Q: The target is an SCP2 domain-containing protein from Neobacillus massiliamazoniensis: MDEAVQTFINELKGREDLLQLVTNTEFQLSFFCGNQIFRMAFQNGDVFLLYEEDELLMNNKISGKQKELEELLEGKETLRSLMRKKQLMVSAPFRTILLLESIFYLTKASGSLREII

The starting nanobody, numbered sequentially along its chain, is: QVQLQESGGGLVQAGGSLRLSCAASGGTSSIKMIGWFRQAPGKEREFVAASLWRGSSTYYADSVRGRFTISRDNAKNTVYLEMNSLKPEDTAVYYCAADTRSTIVSFRPEDFDFWGQGTQVTVSS

Here is the predicted structure of the unmutated complex.
């Protein structure tokens, strides 16, 4: 789980094209995975890991098992598919869910980033 | 090295209250999260409550939410667990534990690297 989160954040940080989608959007996203909580913030056109919840940012939540959360972060399943199958529970405004689905899909969909590595 | 010392365990009637204390010493600036686990006979060690060391966030297991309160006194490097409305199923050895190395919030015992000796809490019916 920690590796999947770190890899996703590092890959997204290298995607200036995708970071532009969040330039005017500020929020945090908390993943609840059993006895672990992972947090990332989208702020000022950047993404970074948070240890502690930021009370000033809108808090969005995704809950699920480790396998399903890793499949999302690795781009193996879409956010909407996992929600439809009731494998992830999401608490966020509809517009934020659409944005998150795009980010999770597009961060891993580019073969060119993987080819460079 | 972080050292943790629990106190305050004992025997109490169901419905009663008890306060546990955990004094932390040695390298306490490295602590990120400190909290309480418990282990009943024949069961796995389970999360009870935790507090960020330098933040305001607190976390509780569902089985104790609303009955137990974690607090800390940073001047004394001490963490407290106030246990109210105690039930026989709360009977366990209670352990203070600290996480000094994680980059995420975790309630898994294996992610806590320093542990106290444990204090027995027994709730009679």
């Amino acid at each position: 789980m920690d590796e999947a989160v770190q890899t996703f954040i590092n890959e997204l940080k290298g995607r200036e094209d995708l970071l532009q989608l969040v330039t005017n959007t500020e929020f945090q996203l908390s993943f609840f995975c059993g006895n672990q909580i992972f947090r990332m913030a989208f702020q000022n056109g950047d993404v970074f890991l948070l240890y502690e919840e930021d009370e000033l940012l809108m808090n969005n939540k995704i809950s699920g098992k480790q396998k399903e959360l890793e499949e999302l972060l690795e781009g193996k399943e879409t956010l909407r598919s996992l929600m439809r199958k009731k494998q992830l529970m999401v608490s966020a405004p509809f517009r934020t869910i659409l944005l998150l689905e795009s980010i999770f899909y597009l961060t891993k969909a580019s073969g060119s980033l993987r080819e460079i590595i | 090295q972080v050292q943790l010392q629990e106190s305050g365990g004992g025997l109490v009637q169901a419905g009663g209250s008890l306060r546990l204390s955990c004094a932390a010493s040695g390298g306490t600036s490295s602590i990120k999260m400190i909290g309480w686990f418990r282990q009943a006979p024949g069961k796995e060690r389970e999360f009870v409550a935790a507090s960020l060391w330098r933040g305001s966030s607190t976390y509780y297991a569902d089985s104790v939410r609303g009955r137990f309160t974690i607090s800390r006194d940073n001047a004394k490097n001490t963490v407290y667990l106030e246990m109210n409305s105690l039930k026989p199923e709360d009977t366990a050895v209670y352990y203070c534990a600290a996480d000094t190395r994680s980059t995420i919030v975790s309630f898994r015992p294996e992610d806590f690297d320093f542990w106290g000796q444990g204090t027995q809490v027994t709730v009679s019916s």

A: Every structure and binding outcome here is computed; none comes from measurement.

Q: The first trial is Ser57Asn/Tyr59Asp/Ile104Met. In the binder's CDR2, Ser57 has no lasting contact and Tyr59 rests on target Ile37, while CDR3's Ile104 meets target Gln36 and Phe38. Does the variant bind more or less avidly than the starting design?

A: Less avidly, by prediction, so the start remains the reference. The variant cannot be placed reliably. Swapping a ring for a charge beside hydrophobic Ile37 may hurt, but the changes are not separated.

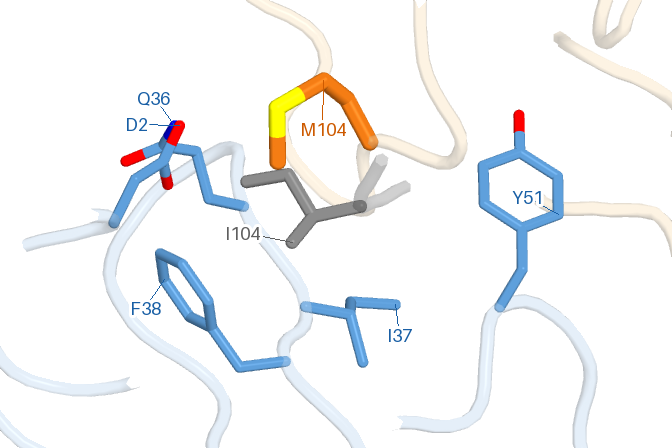
Ile104Met near target Gln36, Ile37 and Phe38, with the old side chain gray, the new one orange and target residues blue. Each close-up shows one of several predicted models, with close polar atoms joined by dashes; the text goes by what most predictions agree on, which may be fewer bonds.

Q: Met33Leu/Leu52Val/Thr103Phe: CDR1's Met33 grazes target Tyr51, CDR2's Leu52 lies against Tyr51 and Glu52, and CDR3's Thr103 brushes Leu49 and Tyr51. Good idea or bad for binding?

A: Good idea: predicted affinity rises, and this becomes the reference. Leu33 still grazes Tyr51, Val52 rests on it, and Phe103 reaches target Asp2 and Leu49. Binder Ser56 and Ser57 gain hydrogen bonds to Glu52. The ring may cover more surface while the smaller valine lets CDR2 approach, though no single change can take the credit.

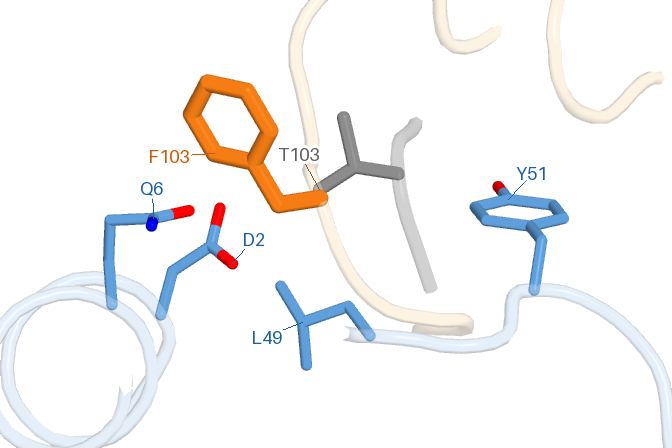
Thr103Phe with target Asp2, Gln6, Leu49 and Tyr51.

Q: CDR3's Ser102 lightly touches target Asp2 and Tyr51. How does Ser102Thr rate for binding?

A: Very harmful, most likely, and no dependable binding mode emerges. Such faint contacts don't explain it; perhaps the loop has no room for an added methyl group.

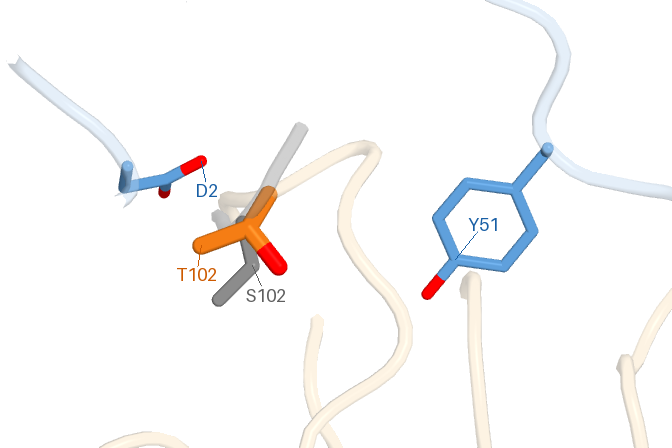
Ser102Thr beside target Asp2 and Tyr51.

Q: In Leu33Val/Gly55Glu/Asp99Lys, binder Leu33 and CDR3's Asp99 skim target Tyr51, and CDR2's Gly55 skims Glu52. Is binding more or less avid?

A: Far less avid, the prediction says, with no trustworthy placement. Glu55 could repel target Glu52, and reversing the charge at 99 could disturb CDR3, but neither is tested alone.

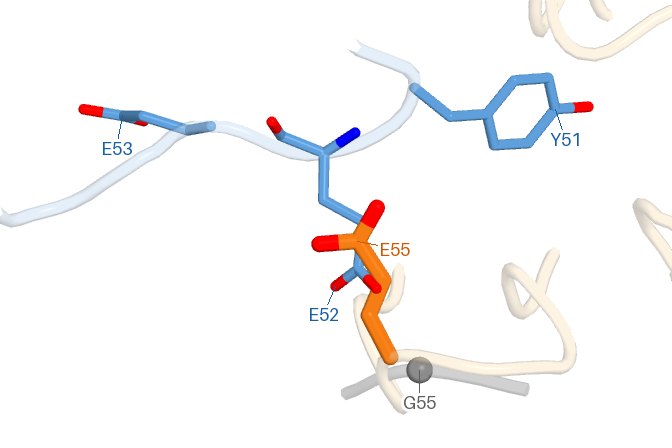
Gly55Glu near target Tyr51, Glu52 and Glu53.

Q: Ile104Phe/Arg108Thr/Asp111Gly is all in CDR3. Ile104 contacts target Met1, Asp2, Gln36 and Phe38; Arg108 brushes Asn35, Gln36 and Gln66; Asp111 brushes Gln36. Good idea or bad?

A: Bad idea: predicted binding drops sharply, and the complex is uncertain. Removing two charged side chains near Gln36 might unsettle the loop, but this trial cannot assign blame.

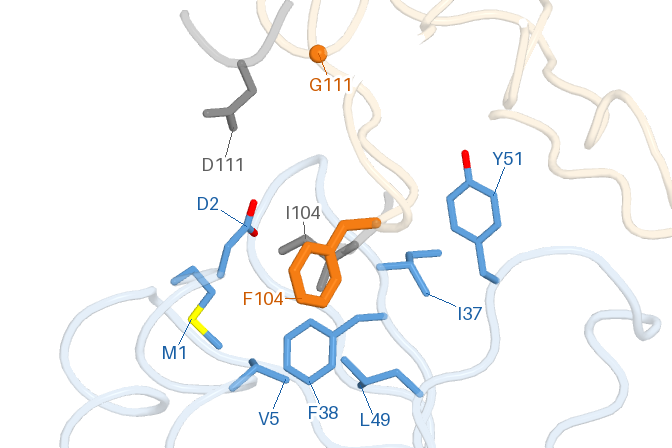
Ile104Phe and Asp111Gly, with target residues including Asp2, Ile37 and Phe38.

Q: Binder Phe103 sits against target Asp2 and Leu49. How would you rate Phe103Tyr?

A: Strongly harmful, most likely, with no reliable fit. Tyrosine adds only a hydroxyl, so I infer that the ring's tip lacks either room or a partner for a polar group.

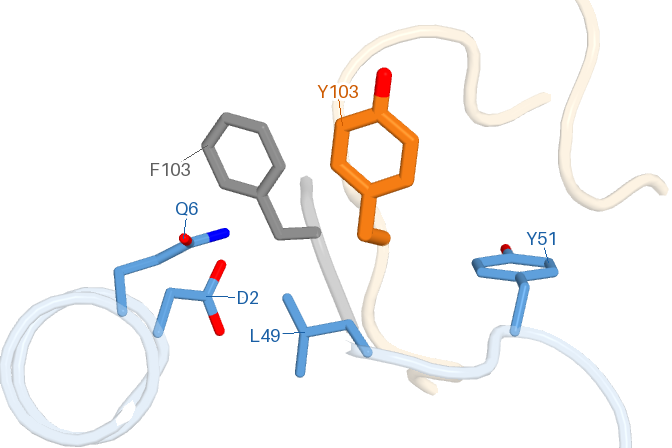
Phe103Tyr among target Asp2, Gln6, Leu49 and Tyr51.

Q: Binder Arg108 makes glancing contact with target Asn35, Gln36 and Gln66. Does Arg108Trp bind more or less avidly than the reference?

A: Much less avidly, as modelled, and its position is unresolved. These polar amides plausibly suit a flexible, hydrogen-bonding arginine better than a rigid indole, although the original contacts are slight for so large a loss.

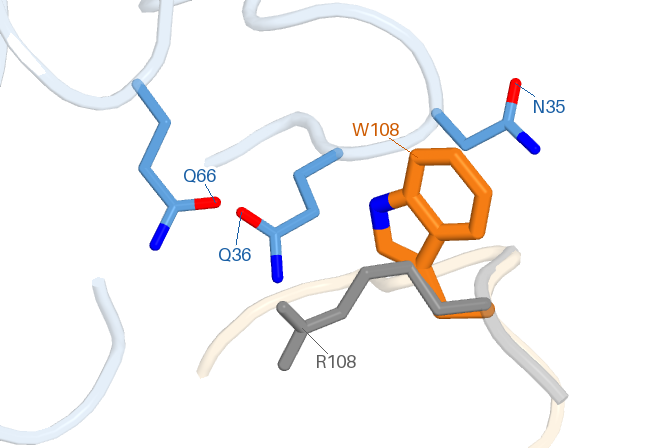
Arg108Trp near target Asn35, Gln36 and Gln66.

Q: Binder Ile104 lies against target Met1, Asp2, Gln36 and Phe38. Is Ile104Phe by itself a good or bad idea?

A: Good idea: predicted affinity climbs greatly, making this the new reference. Phe104 keeps the contacts with Asp2, Gln36 and Phe38, though not Met1. Binder Phe103 now reaches Phe38 too, and Asp111 hydrogen-bonds to Gln36. The three phenylalanines probably form a snug aromatic cluster. The earlier loss with Ile104Phe therefore points to Arg108Thr, Asp111Gly or their combination with it.

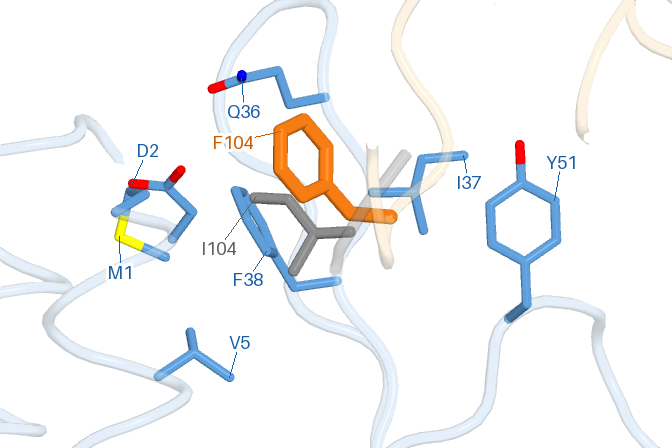
Ile104Phe with target Met1, Asp2, Gln36 and Phe38.

Q: Binder Leu33 and Ser102 graze target Tyr51, while Phe103 now spans Asp2, Val5, Gln6, Phe38 and Leu49. How does Leu33Val/Ser102Trp/Phe103Val rate?

A: Very harmful, most likely; no convincing complex results. Valine probably cannot bridge the target's helix and strands as Phe103 does, and tryptophan may crowd a position where even threonine fares poorly.

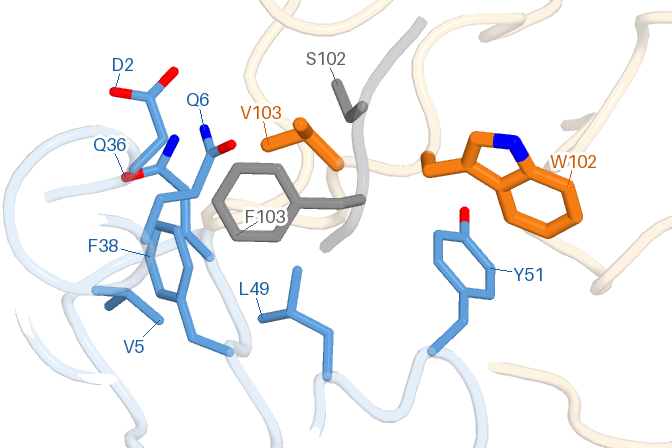
Phe103Val and Ser102Trp near target Asp2, Phe38, Leu49 and Tyr51.

Q: Next is Val52Leu/Phe103Gly/Val105Ile. Binder Val52 contacts target Tyr51 and Glu52, and Phe103 covers that same helix and strand patch. CDR3's Val105 pairs its backbone with Ile37 and nestles against Ile37 and Tyr51. More avid or less?

A: Far less avid, by prediction. Leu52 and Ile105 keep their predecessors' contacts, but Gly103 only skims target Leu49, Leu50 and Tyr51. The hydrogen bonds from binder Ser56 and Ser57 to Glu52 vanish. Losing the ring probably costs much, and the longer leucine may hold CDR2 away, since the start also has Leu52 and lacks those bonds.

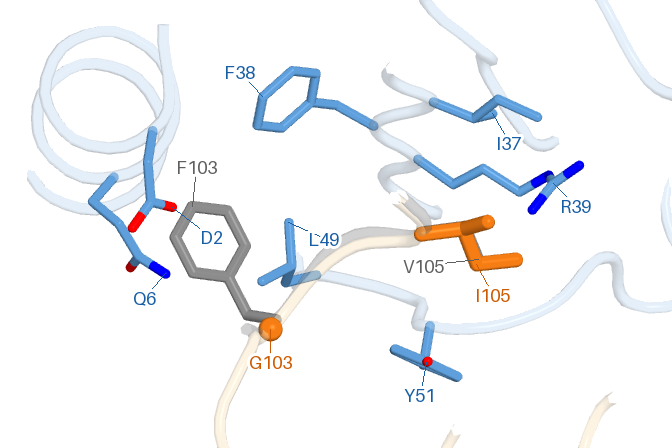
Val105Ile and Phe103Gly with target Ile37, Phe38, Leu49 and Tyr51.

Q: For Leu33Phe/Tyr59Asp/Phe104Tyr, binder Leu33 brushes target Tyr51, Tyr59 brushes Ile37 and Arg39, and Phe104 presses on Asp2, Gln36 and Phe38. Good idea or bad?

A: Bad idea: computed binding falls steeply, leaving the placement in doubt. Any pairing of Asp59 with target Arg39 is evidently no rescue. A hydroxyl at 104 may disturb the aromatic cluster, but any of the changes could be responsible.

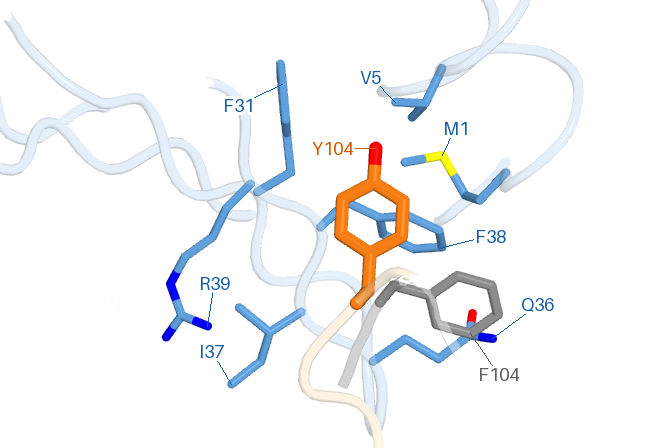
Phe104Tyr near target Val5, Phe31, Gln36 and Phe38.

Q: What is the rating for Leu33Phe alone, where the binder's leucine just reaches target Tyr51?

A: Severely harmful, most likely, with no settled binding mode. That light contact doesn't account for it. The ring may crowd the nanobody's own loops, and this change could be enough to explain the previous trial.

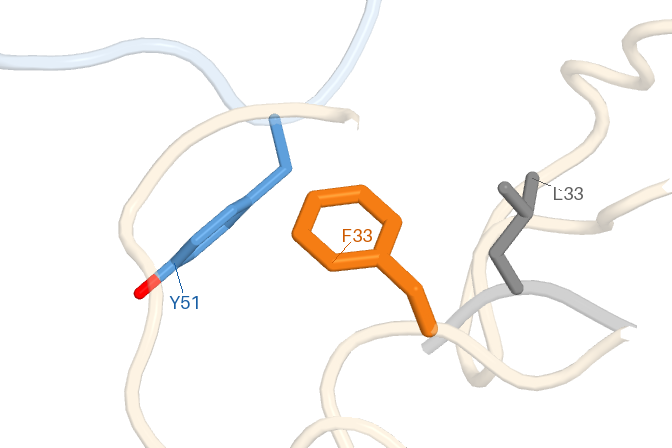
Leu33Phe beside target Tyr51.

Q: Binder Asp111 hydrogen-bonds to target Gln36. Is Asp111His more or less avid than the reference?

A: Much less avid, as predicted. His111 makes no lasting contact, and the nanobody sits differently on the target. The carboxylate probably helps hold this end of CDR3 in place, which also fits the loss in the trial containing Asp111Gly.

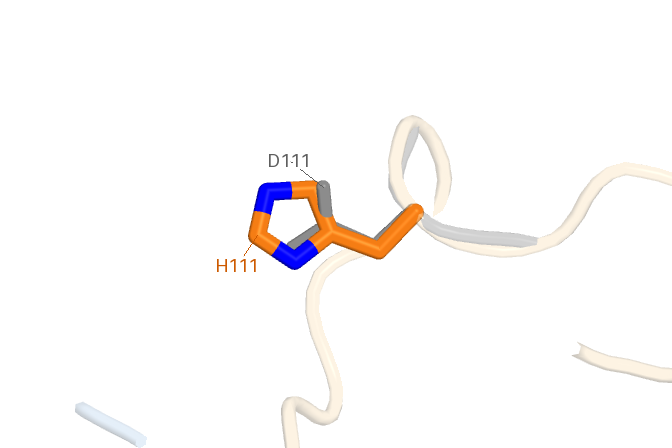
Asp111His, with the old binder laid onto the new pose and no target residue close enough to draw.

Q: CDR1's Lys32 leans on target Tyr51. Is Lys32Arg a good idea or a bad one?

A: Bad idea: expected binding drops. Arg32 still leans on Tyr51, but binder Phe103 loses target Asp2, Val5 and Gln6. The charge is unchanged, so the broader side chain may be nudging CDR3 off the helix.

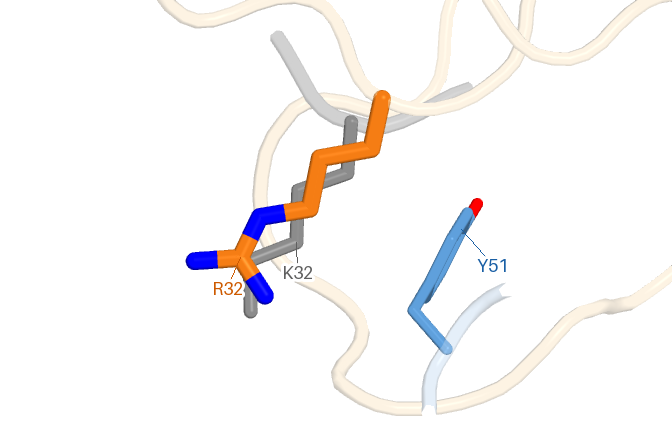
Lys32Arg against target Tyr51.

Q: Binder Tyr59 skims target Ile37 and Arg39, Phe104 meets Asp2, Gln36 and Phe38, and Val105 touches Ile37 and Tyr51 while hydrogen-bonding to Ile37's backbone. How does Tyr59Phe/Phe104Tyr/Val105His rate?

A: Very harmful, most likely, and no arrangement is credible. A bigger, polar histidine may fit poorly between Ile37 and Tyr51 and strain the backbone pairing, though the other changes cloud that reading.

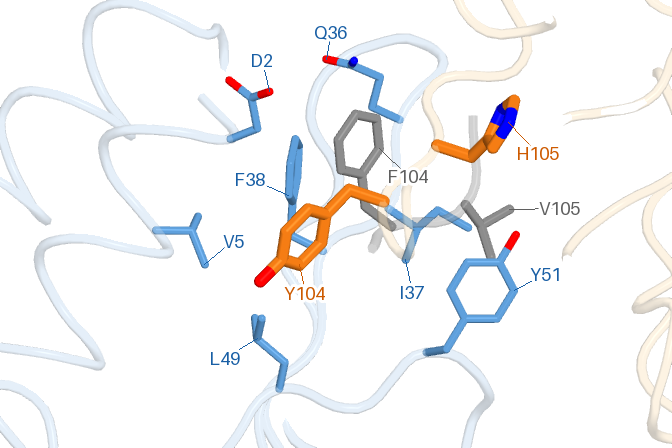
Phe104Tyr and Val105His with target Gln36, Ile37, Phe38 and Tyr51.

Q: In Leu33Met/Ser102Pro/Phe104Tyr, binder Leu33 and Ser102 lightly touch target Tyr51, and Phe104 rests on Asp2, Gln36 and Phe38. More avid or less?

A: Far less avid, the prediction says, without a dependable placement. Met33 is present in the start, so suspicion falls more on proline distorting CDR3 or on the hydroxyl at 104. Every variant with Phe104Tyr does badly, but it never appears alone.

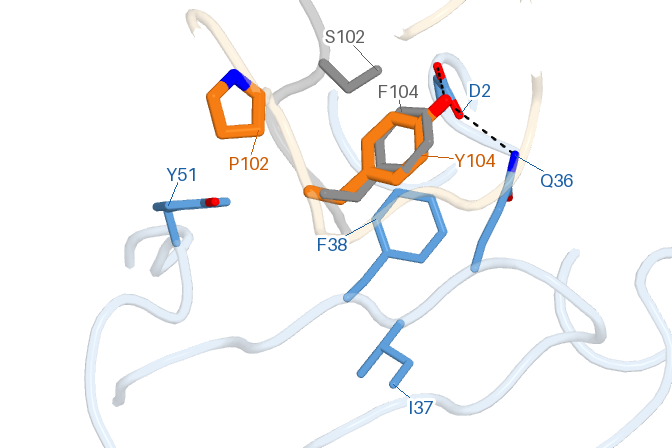
Phe104Tyr and Ser102Pro near target Asp2, Gln36, Phe38 and Tyr51.

Q: Which design is best overall?

A: The one carrying Met33Leu/Leu52Val/Thr103Phe/Ile104Phe, which has a confidently modelled interface and is predicted to bind far better than the start: QVQLQESGGGLVQAGGSLRLSCAASGGTSSIKLIGWFRQAPGKEREFVAASVWRGSSTYYADSVRGRFTISRDNAKNTVYLEMNSLKPEDTAVYYCAADTRSFFVSFRPEDFDFWGQGTQVTVSS

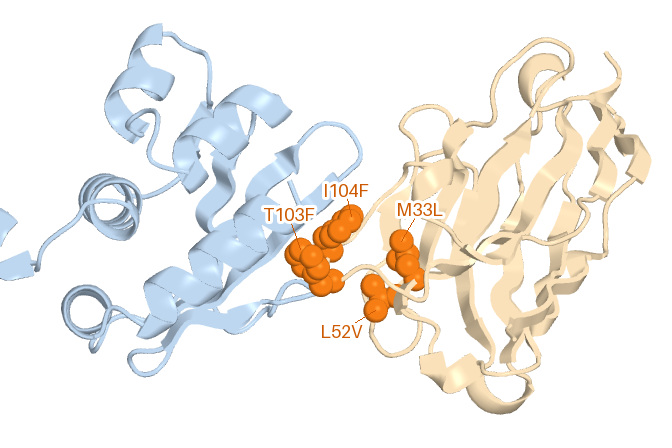
The whole final complex, with the target pale blue, the binder pale orange and side chains that differ from the start as orange spheres.

Q: What does this target want from a binder?

A: The predictions favor phenylalanines at binder positions 103 and 104, together covering target Phe38, Leu49, Gln36 and the helix bearing Asp2, Val5 and Gln6. Beside them, binder Val105 and Phe107 form backbone hydrogen bonds with target Ile37 and Asn35, laying hydrophobic side chains against Ile37. Target Gln36 suits polar partners, namely binder Arg108 and Asp111. Binder Lys32 and a compact Val52 flank target Tyr51, while Ser56 and Ser57 hydrogen-bond to Glu52.

The predictions disfavor a hydroxyl on binder Phe103, arginine at 32, histidine at 111, and added bulk at 33, 102 or 108, even where the existing contact looks slight. Shrinking residue 103 or putting tyrosine at 104 also looks unfavorable, though that evidence comes only from combined changes.